# Nanobody replacements against a Bacillota GNAT family N-acetyltransferase

Target sequence: MNYEIRKVDEQNSKDVLELCVSEGQRGFIESPAECLKDAEEWPEFRPVGLYVDGRLVGFAMYGALLDSGGGRNLWMDRLLIDVRFQRQGYGRRFTELLIERMLSEYGEQPIYLSVYADNIGAIRLYENLGFVFIHEYDSDGEMIFRKSF

Starting nanobody (VHH): QVQLVESGGGLVQPGGSLRLSCAASGFENVLDKMRAVGWFRQAPGQGLEAVAAITKYRDITYYADSVKGRFTISRDNSKNTLYLQMNSLRAEDTAVYYCAATRRRVRFIGGPYKYWGQGTLVTVSS

Folding the sequences together gives this model.
């Protein structure tokens, strides 16, 4: 298995826009189209395609976001795996690879993410990867987790 | 073109009250479309401070510790207006107050926000 993370550009953006999640997941995940619009407007966002053996299987977006005190916090802002490729361990594998990429790009620092409290599977995955709930919530009411190094 | 215009600032004695308003415009139901709206302030020689914010999701509120119990954020989506009721004002509340809004979720509810007003000055002085 050859895993790759590639920047979204004009060569792959059409394929990224066609990625789909199940109907039950649409309420939990912003679409790639929404994320790409954010990245056009806000240069701190890094949209990427997730590839296995040269095939696009998912999308992610990460970046260093300003906090209210003028500092920056490193966020894994979005991660989705296309419904056709789910339940094959790609979510865990790409989370690990994204962490490596983010630390290489930004230097060693805590990584943040958020997740709805009823998404038990994702919470367990993140806890197994060393993320800890910090008892804070984002504007959508998602629980904020942090991984320290 | 989202626009935010603050009003209601002015000079007030310590212990007094003011009510700030922020009128949002640009498209239909503009304030209702914002994931978060809030008030920030900047005192002379200081950085920008998040004062209070309210989310679209369940109207979750944030207040800076320095204003808890004295300030109340509220909104009226039918009037596209955000409010800040400021009671028991102190000299340290003197600042330019800014209204801010965003359609994107904010992480630590204090930022970042895309749309900003021009600011309204609040002076607390005897």
């Amino acid at each position: 298995m050859n895993y790759e993370i590639r920047k979204v550009d004009e060569q792959n953006s059409k394929d990224v826009l066609e990625l789909c999640v199940s109907e039950g997941q649409r309420g939990f995940i912003e679409s790639p189209a929404e994320c790409l619009k954010d990245a056009e407007e806000w240069p701190e966002f890094r949209p990427v395609g997730l590839y296995v053996d040269g095939r696009l299987v998912g999308f992610a977006m990460y970046g260093a976001l300003l906090d209210s005190g003028g500092g920056r916090n490193l966020w894994m802002d979005r991660l989705l795996i296309d419904v056709r490729f789910q339940r094959q361990g790609y979510g865990r594998r790409f989370t690990e690879l994204l962490i490596e990429r983010m630390l290489s790009e930004y230097g060693e620092q805590p990584i943040y993410l958020s997740v709805y409290a009823d998404n038990i599977g994702a919470i367990r995955l993140y806890e197994n990867l060393g993320f800890v709930f910090i008892h804070e919530y984002d504007s959508d009411g998602e629980m904020i987790f942090r991984k320290s190094f | 073109q989202v626009q935010l215009v603050e009003s209601g600032g002015g000079l007030v004695q310590p212990g007094g009250s003011l009510r700030l308003s922020c009128a949002a415009s640009g498209f239909e139901n503009v304030l209702d479309k914002m994931r978060a709206v809030g008030w920030f302030r900047q005192a002379p020689g200081q950085g920008l401070e998040a004062v209070a914010a309210i989310t679209k999701y369940r109207d979750i509120t944030y207040y800076a510790d320095s204003v808890k119990g004295r300030f109340t954020i509220s909104r009226d989506n039918s009037k596209n207006t955000l409010y800040l009721q400021m009671n028991s004002l102190r000299a340290e509340d003197t600042a330019v107050y800014y209204c801010a809004a965003t359609r994107r979720r904010v992480r630590f509810i204090g930022g970042p926000y895309k749309y900003w007003g021009q600011g309204t000055l609040v002076t607390v002085s005897s």

The site on this GNAT family N-acetyltransferase combined acidic residues (E30, D38, D77), hydrophobic residues (W42, F45, L65, W75) and an acidic loop spanning E136 to E142. The nanobody met it with all three complementarity-determining regions (CDRs), chiefly CDR3.

All structures and binding effects described here were computed rather than measured. Numbering is sequential along each chain, and residues below are the nanobody's unless assigned to the target.

## Step 1: I60F and P112Q

With I60F and P112Q, the design was expected to be a much stronger binder and became the running best. In CDR2, I60 had made no steady contact, whereas F60 lay against target Y137 and G141. In CDR3, Q112 gave up proline's contact with target W42 and only grazed target S68. The larger ring plausibly added useful packing, although the pose shifted and neither replacement was tested alone.

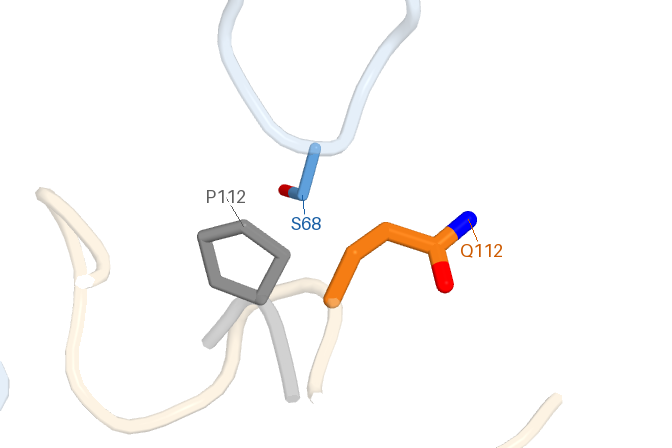
P112Q beside target S68, with the old binder laid onto the new pose (old side chain gray, new orange, target blue). Dashes in these pictures mark polar contacts in a single prediction; the text goes by what most predictions agree on, which may be fewer bonds.

## Step 2: R35H, R104Y and R107M

R35H, R104Y and R107M were expected to give a weaker binder and were dropped. In CDR1, H35 exchanged salt bridges with target E30 and D140 for hydrogen bonds to target S139 and D140. In CDR3, Y104 lost target W42, while M107 kept its hydrophobic contacts but not the salt bridge to target D77. Removing positive charge probably suited this acidic surface poorly.

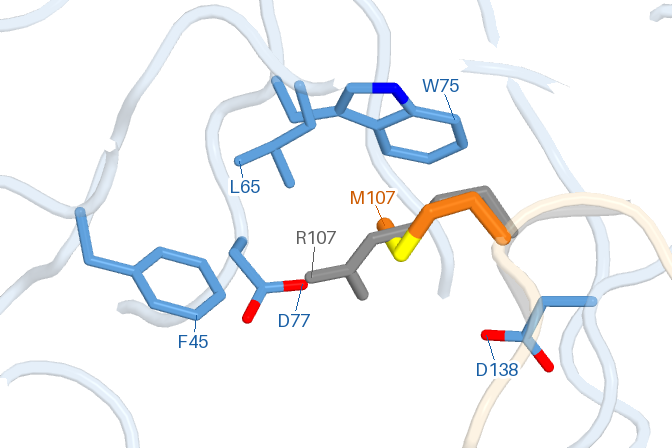
R107M among target L65, W75 and D77.

## Step 3: N29G, R58G and F108I

The design carrying N29G, R58G and F108I was expected to be a weaker binder and was set aside. Position 29 had no steady contact either way. In CDR2, G58 lost packing against target F28 and Y116 and a salt bridge to target D118. As the pose shifted, I108 left the ring's contacts, including target W75 and I144, for target residues 137–139.

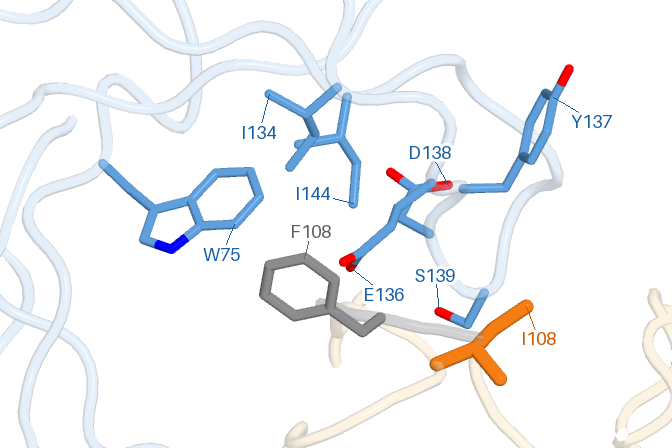
F108I with target W75, Y137, D138, S139 and I144.

## Step 4: T55Y, Y57H and Q112L

A much weaker binder was expected from T55Y, Y57H and Q112L, so the running best stood. Both CDR2 replacements still touched the target's acidic loop, and L112 reached target W42 and F45. However, the nanobody moved and R58 lost target Y116 and D118, so the new packing may have come at the expense of the overall fit.

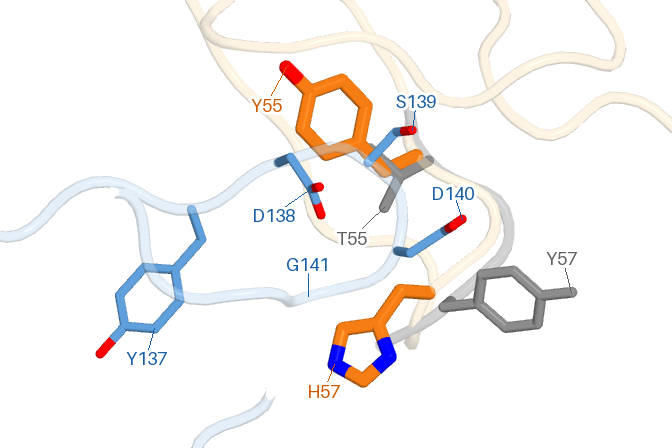
T55Y and Y57H beside target residues 137–141, with the old binder laid onto the new pose.

## Step 5: Y57K, R105K and I109K

Y57K, R105K and I109K were expected to make a much weaker binder and were discarded. R105 had formed salt bridges with target D77, D138, D140 and E142; lysine, with its smaller charged group, missed target D140 and E142. K109 lost isoleucine's packing and backbone hydrogen bond with target Y137. Although K57 paired with target E30, extra charge apparently could not replace well-placed contacts.

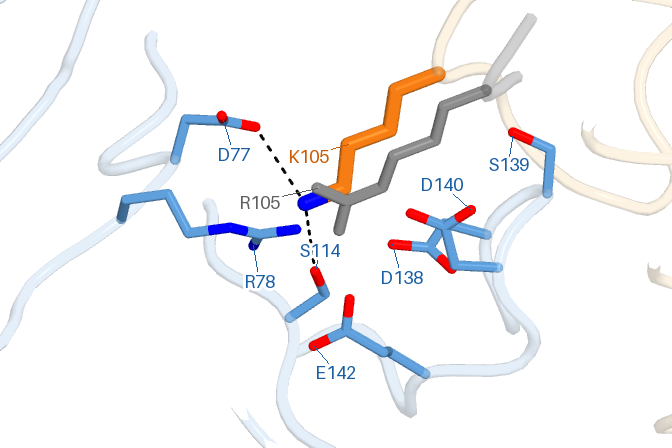
R105K among target D77, D138, D140 and E142.

## Step 6: D32E, F60I and Q112P

After D32E, F60I and Q112P, the design was expected to be a much weaker binder and was not kept. Position 32 made no steady contact before or after. P112 regained target W42, but I60 lost target Y137 and G141. This near reversal of step 1 supported the value of F60 and Q112 as a pair.

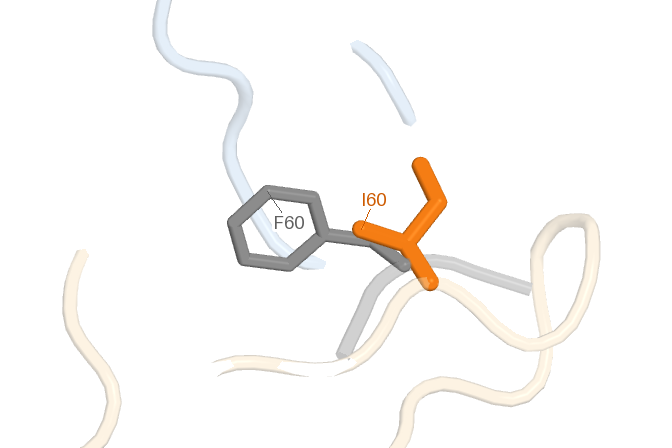
F60I, with the old binder laid onto the new pose and no target residue close enough to draw.

## Step 7: R35F, A36L and R107N

R35F, A36L and R107N were rejected, with a much weaker binder expected. F35 lost arginine's salt bridges, N107 offered target D77 only a hydrogen bond, and L36 touched target S139 as alanine had. Lost charge pairing was again a likely cause, alongside a shift that separated T55 and Y57 from target D140.

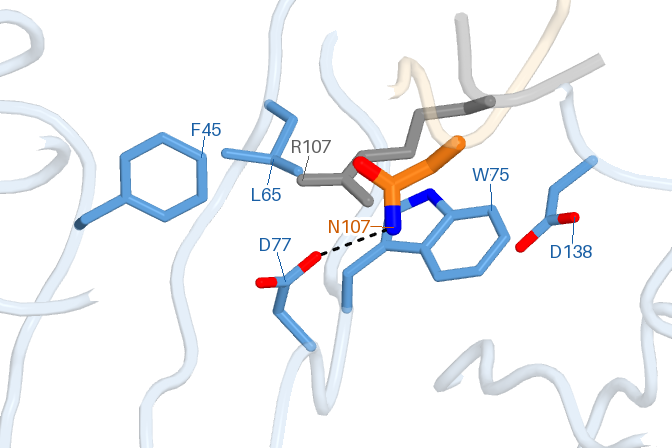
R107N among target L65, W75 and D77.

## Step 8: F60S and I109N

The F60S and I109N design was expected to be a much weaker binder than the running best, which stayed. Both positions lost their contacts with target Y137, and N109 merely brushed target S68. Small polar side chains seemed poor substitutes for hydrophobic packing on the target loop.

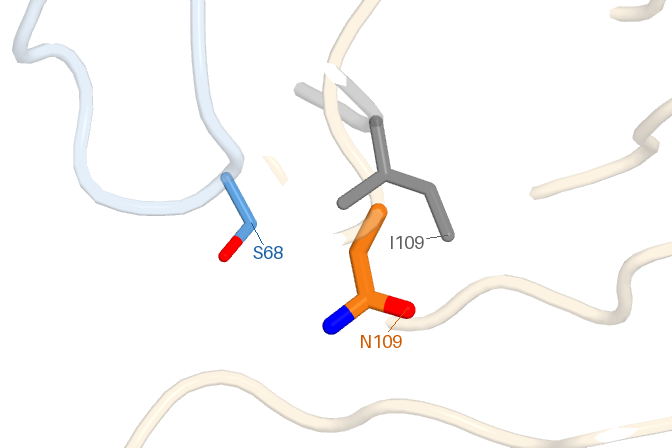
I109N near target S68, with the old binder laid onto the new pose.

## Step 9: R35K, Y57T and R58K

R35K, Y57T and R58K were expected to yield a much weaker binder and were dropped. The arginines had paired with target E30, D140 and D118, and Y57 had rested on target D140. Charge was conserved, but the complex could not be modelled reliably, so contacts could not explain the result.

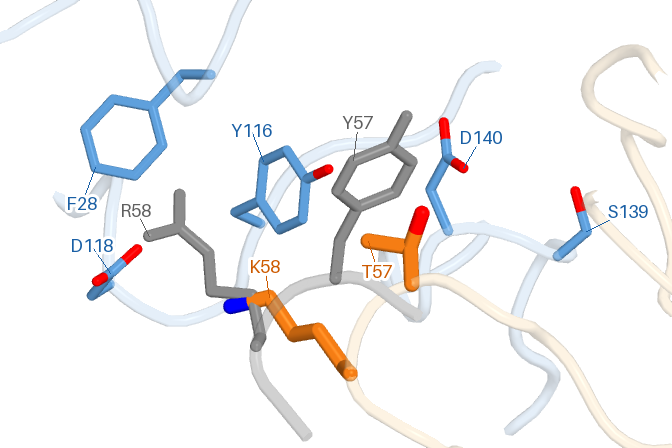
R58K and Y57T with target F28, Y116, D118 and D140.

## Step 10: R35Y, R104M and R107N

For R35Y, R104M and R107N, the expectation was a much weaker binder, and the running best remained. The arginines removed were those of step 2, including the partners of target E30, D140 and D77. No dependable pose emerged, leaving lost charge a plausible but unconfirmed reason.

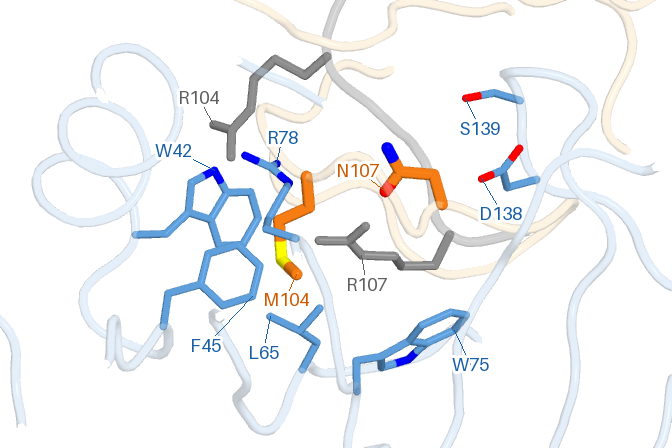
R107N and R104M with target W42, F45, L65 and W75.

## Step 11: T102Y, R107M and F108M

With T102Y, R107M and F108M, the design was expected to be a much weaker binder and was discarded. Y102, like threonine, made only marginal contact. Both methionines left target W75 as the pose shifted, and position 107 lost its salt bridge to target D77, which may have loosened CDR3's hold.

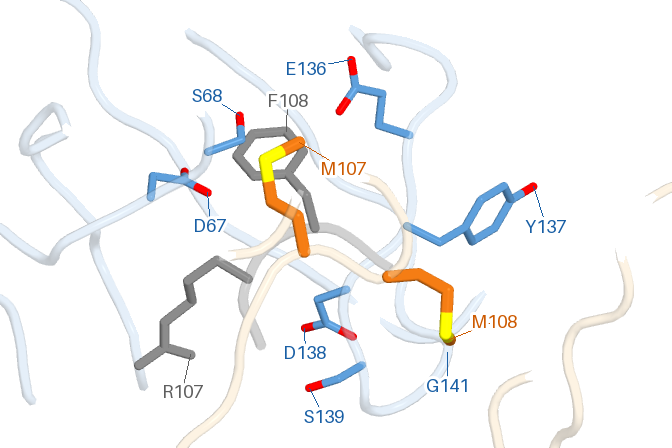
F108M and R107M near target D67 and residues 136–139.

## Step 12: F60H and F108H

F60H and F108H were expected to produce a much weaker binder and were not retained. H60 lost target Y137 and G141, while H108 traded hydrophobic partners for contact with target S68 and a hydrogen bond to target E136. The smaller, more polar rings apparently did not reproduce phenylalanine's packing.

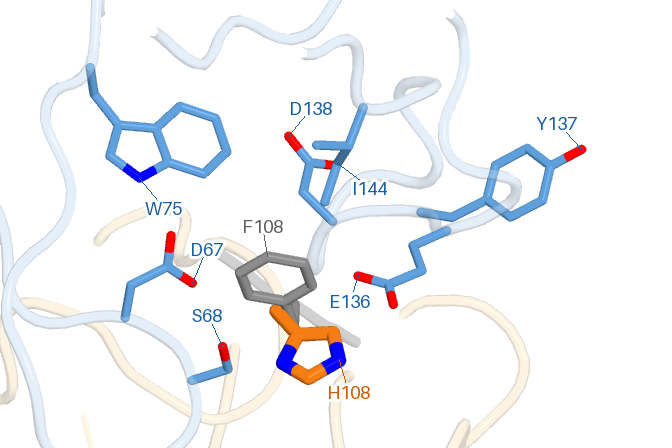
F108H with target S68, W75, E136 and I144.

## Step 13: T102V and F108I

A much weaker binder was expected with T102V and F108I, leaving the running best unchanged. Position 102 still only grazed target S139. I108 left target W75 and took over the backbone hydrogen bond to target Y137 from I109, while R107 lost target W75 and D77. This suggested that CDR3 had slipped along the site.

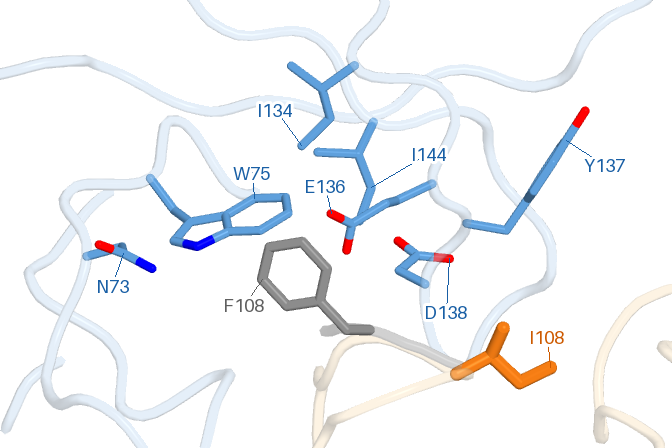
F108I with target W75, Y137 and I144.

## Step 14: T102V, F108I and G110P

T102V, F108I and G110P together were expected to give a stronger binder, which became the running best. In a shifted pose, V102 brushed target W42, I108 moved from target W75 to target D138 and S139, and F60 gained target S139 and D140. Only G110P distinguished this design from step 13, so it made the difference in this background. Neither glycine nor proline there contacted the target steadily; proline's restricted backbone may have favored a better-fitting CDR3 shape.

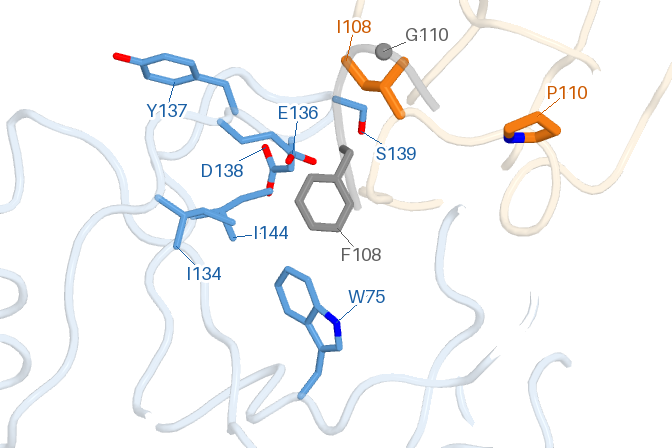
F108I and G110P with target W75, D138 and S139.

## Step 15: N29G, T55S and R58G

Adding N29G, T55S and R58G was expected to make a stronger binder, and all were carried forward. Position 29 still lacked steady contact, S55 lost threonine's hydrogen bond to target D140, and G58 lost target Y116. F60 picked up target Y137, but the contacts did not clearly explain the gain. N29G and R58G had also appeared in step 3, with a different companion and background.

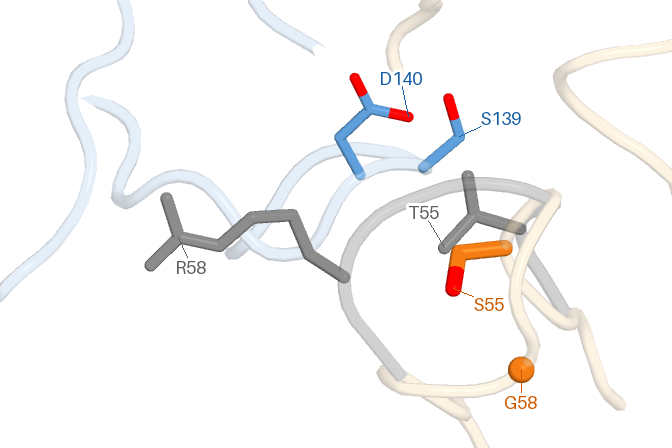
R58G and T55S near target S139 and D140, with the old binder laid onto the new pose.

## Step 16: S55T, R105S and I109L

The design with S55T, R105S and I109L was expected to be a much weaker binder and was dropped. S55 had made little contact, I109 had lain against target D67 and S68, and R105 had paired with target E30, D77, D138 and E142. Losing that network was a likely cause, though no reliable pose was available to confirm it.

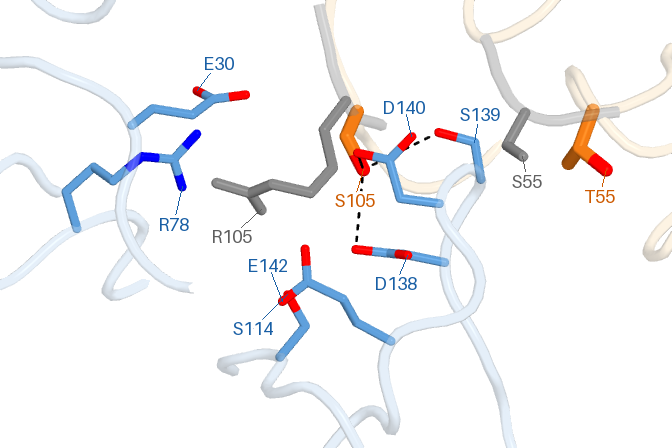
R105S and S55T with target E30, D138, D140 and E142.

## The final design and what the target favors

The design from step 15 was the best overall and was expected to be a much stronger binder than the start. It carried N29G, T55S, R58G, I60F, T102V, F108I, G110P and P112Q, and its interface was predicted with confidence.

Final sequence: QVQLVESGGGLVQPGGSLRLSCAASGFEGVLDKMRAVGWFRQAPGQGLEAVAAISKYGDFTYYADSVKGRFTISRDNSKNTLYLQMNSLRAEDTAVYYCAAVRRRVRIIPGQYKYWGQGTLVTVSS

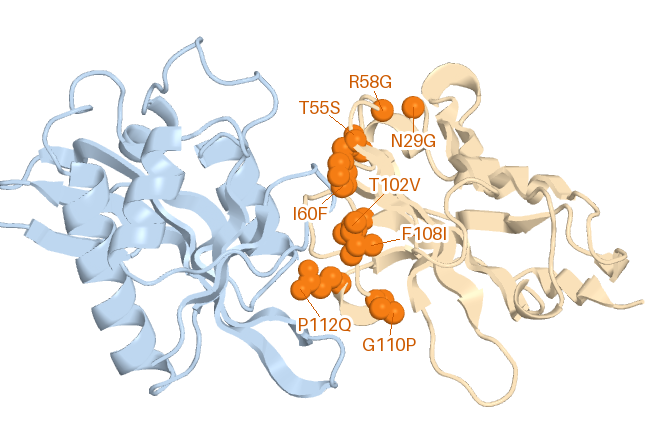
The final complex, with the target pale blue, the binder pale orange and side chains that differ from the start as orange spheres.

The predictions favored arginines facing the target's acids: R35 at target E30 and D140, R104 at target D38 and D77, R105 within the cluster around target D138, and R107 at target E136, beside target W75. Along the target's acidic loop, they favored a large hydrophobic ring at position 60, backbone hydrogen bonding from V106, and isoleucine at 108 when accompanied by P110. Isoleucine was also retained at 109, against target D67 and S68.

The predictions disfavored designs that replaced those arginines, even with lysine at 35 or 105, put smaller residues at 60 or polar ones at 109, or replaced F108 without P110. Because replacements came in groups, these preferences applied more securely to combinations than to single positions.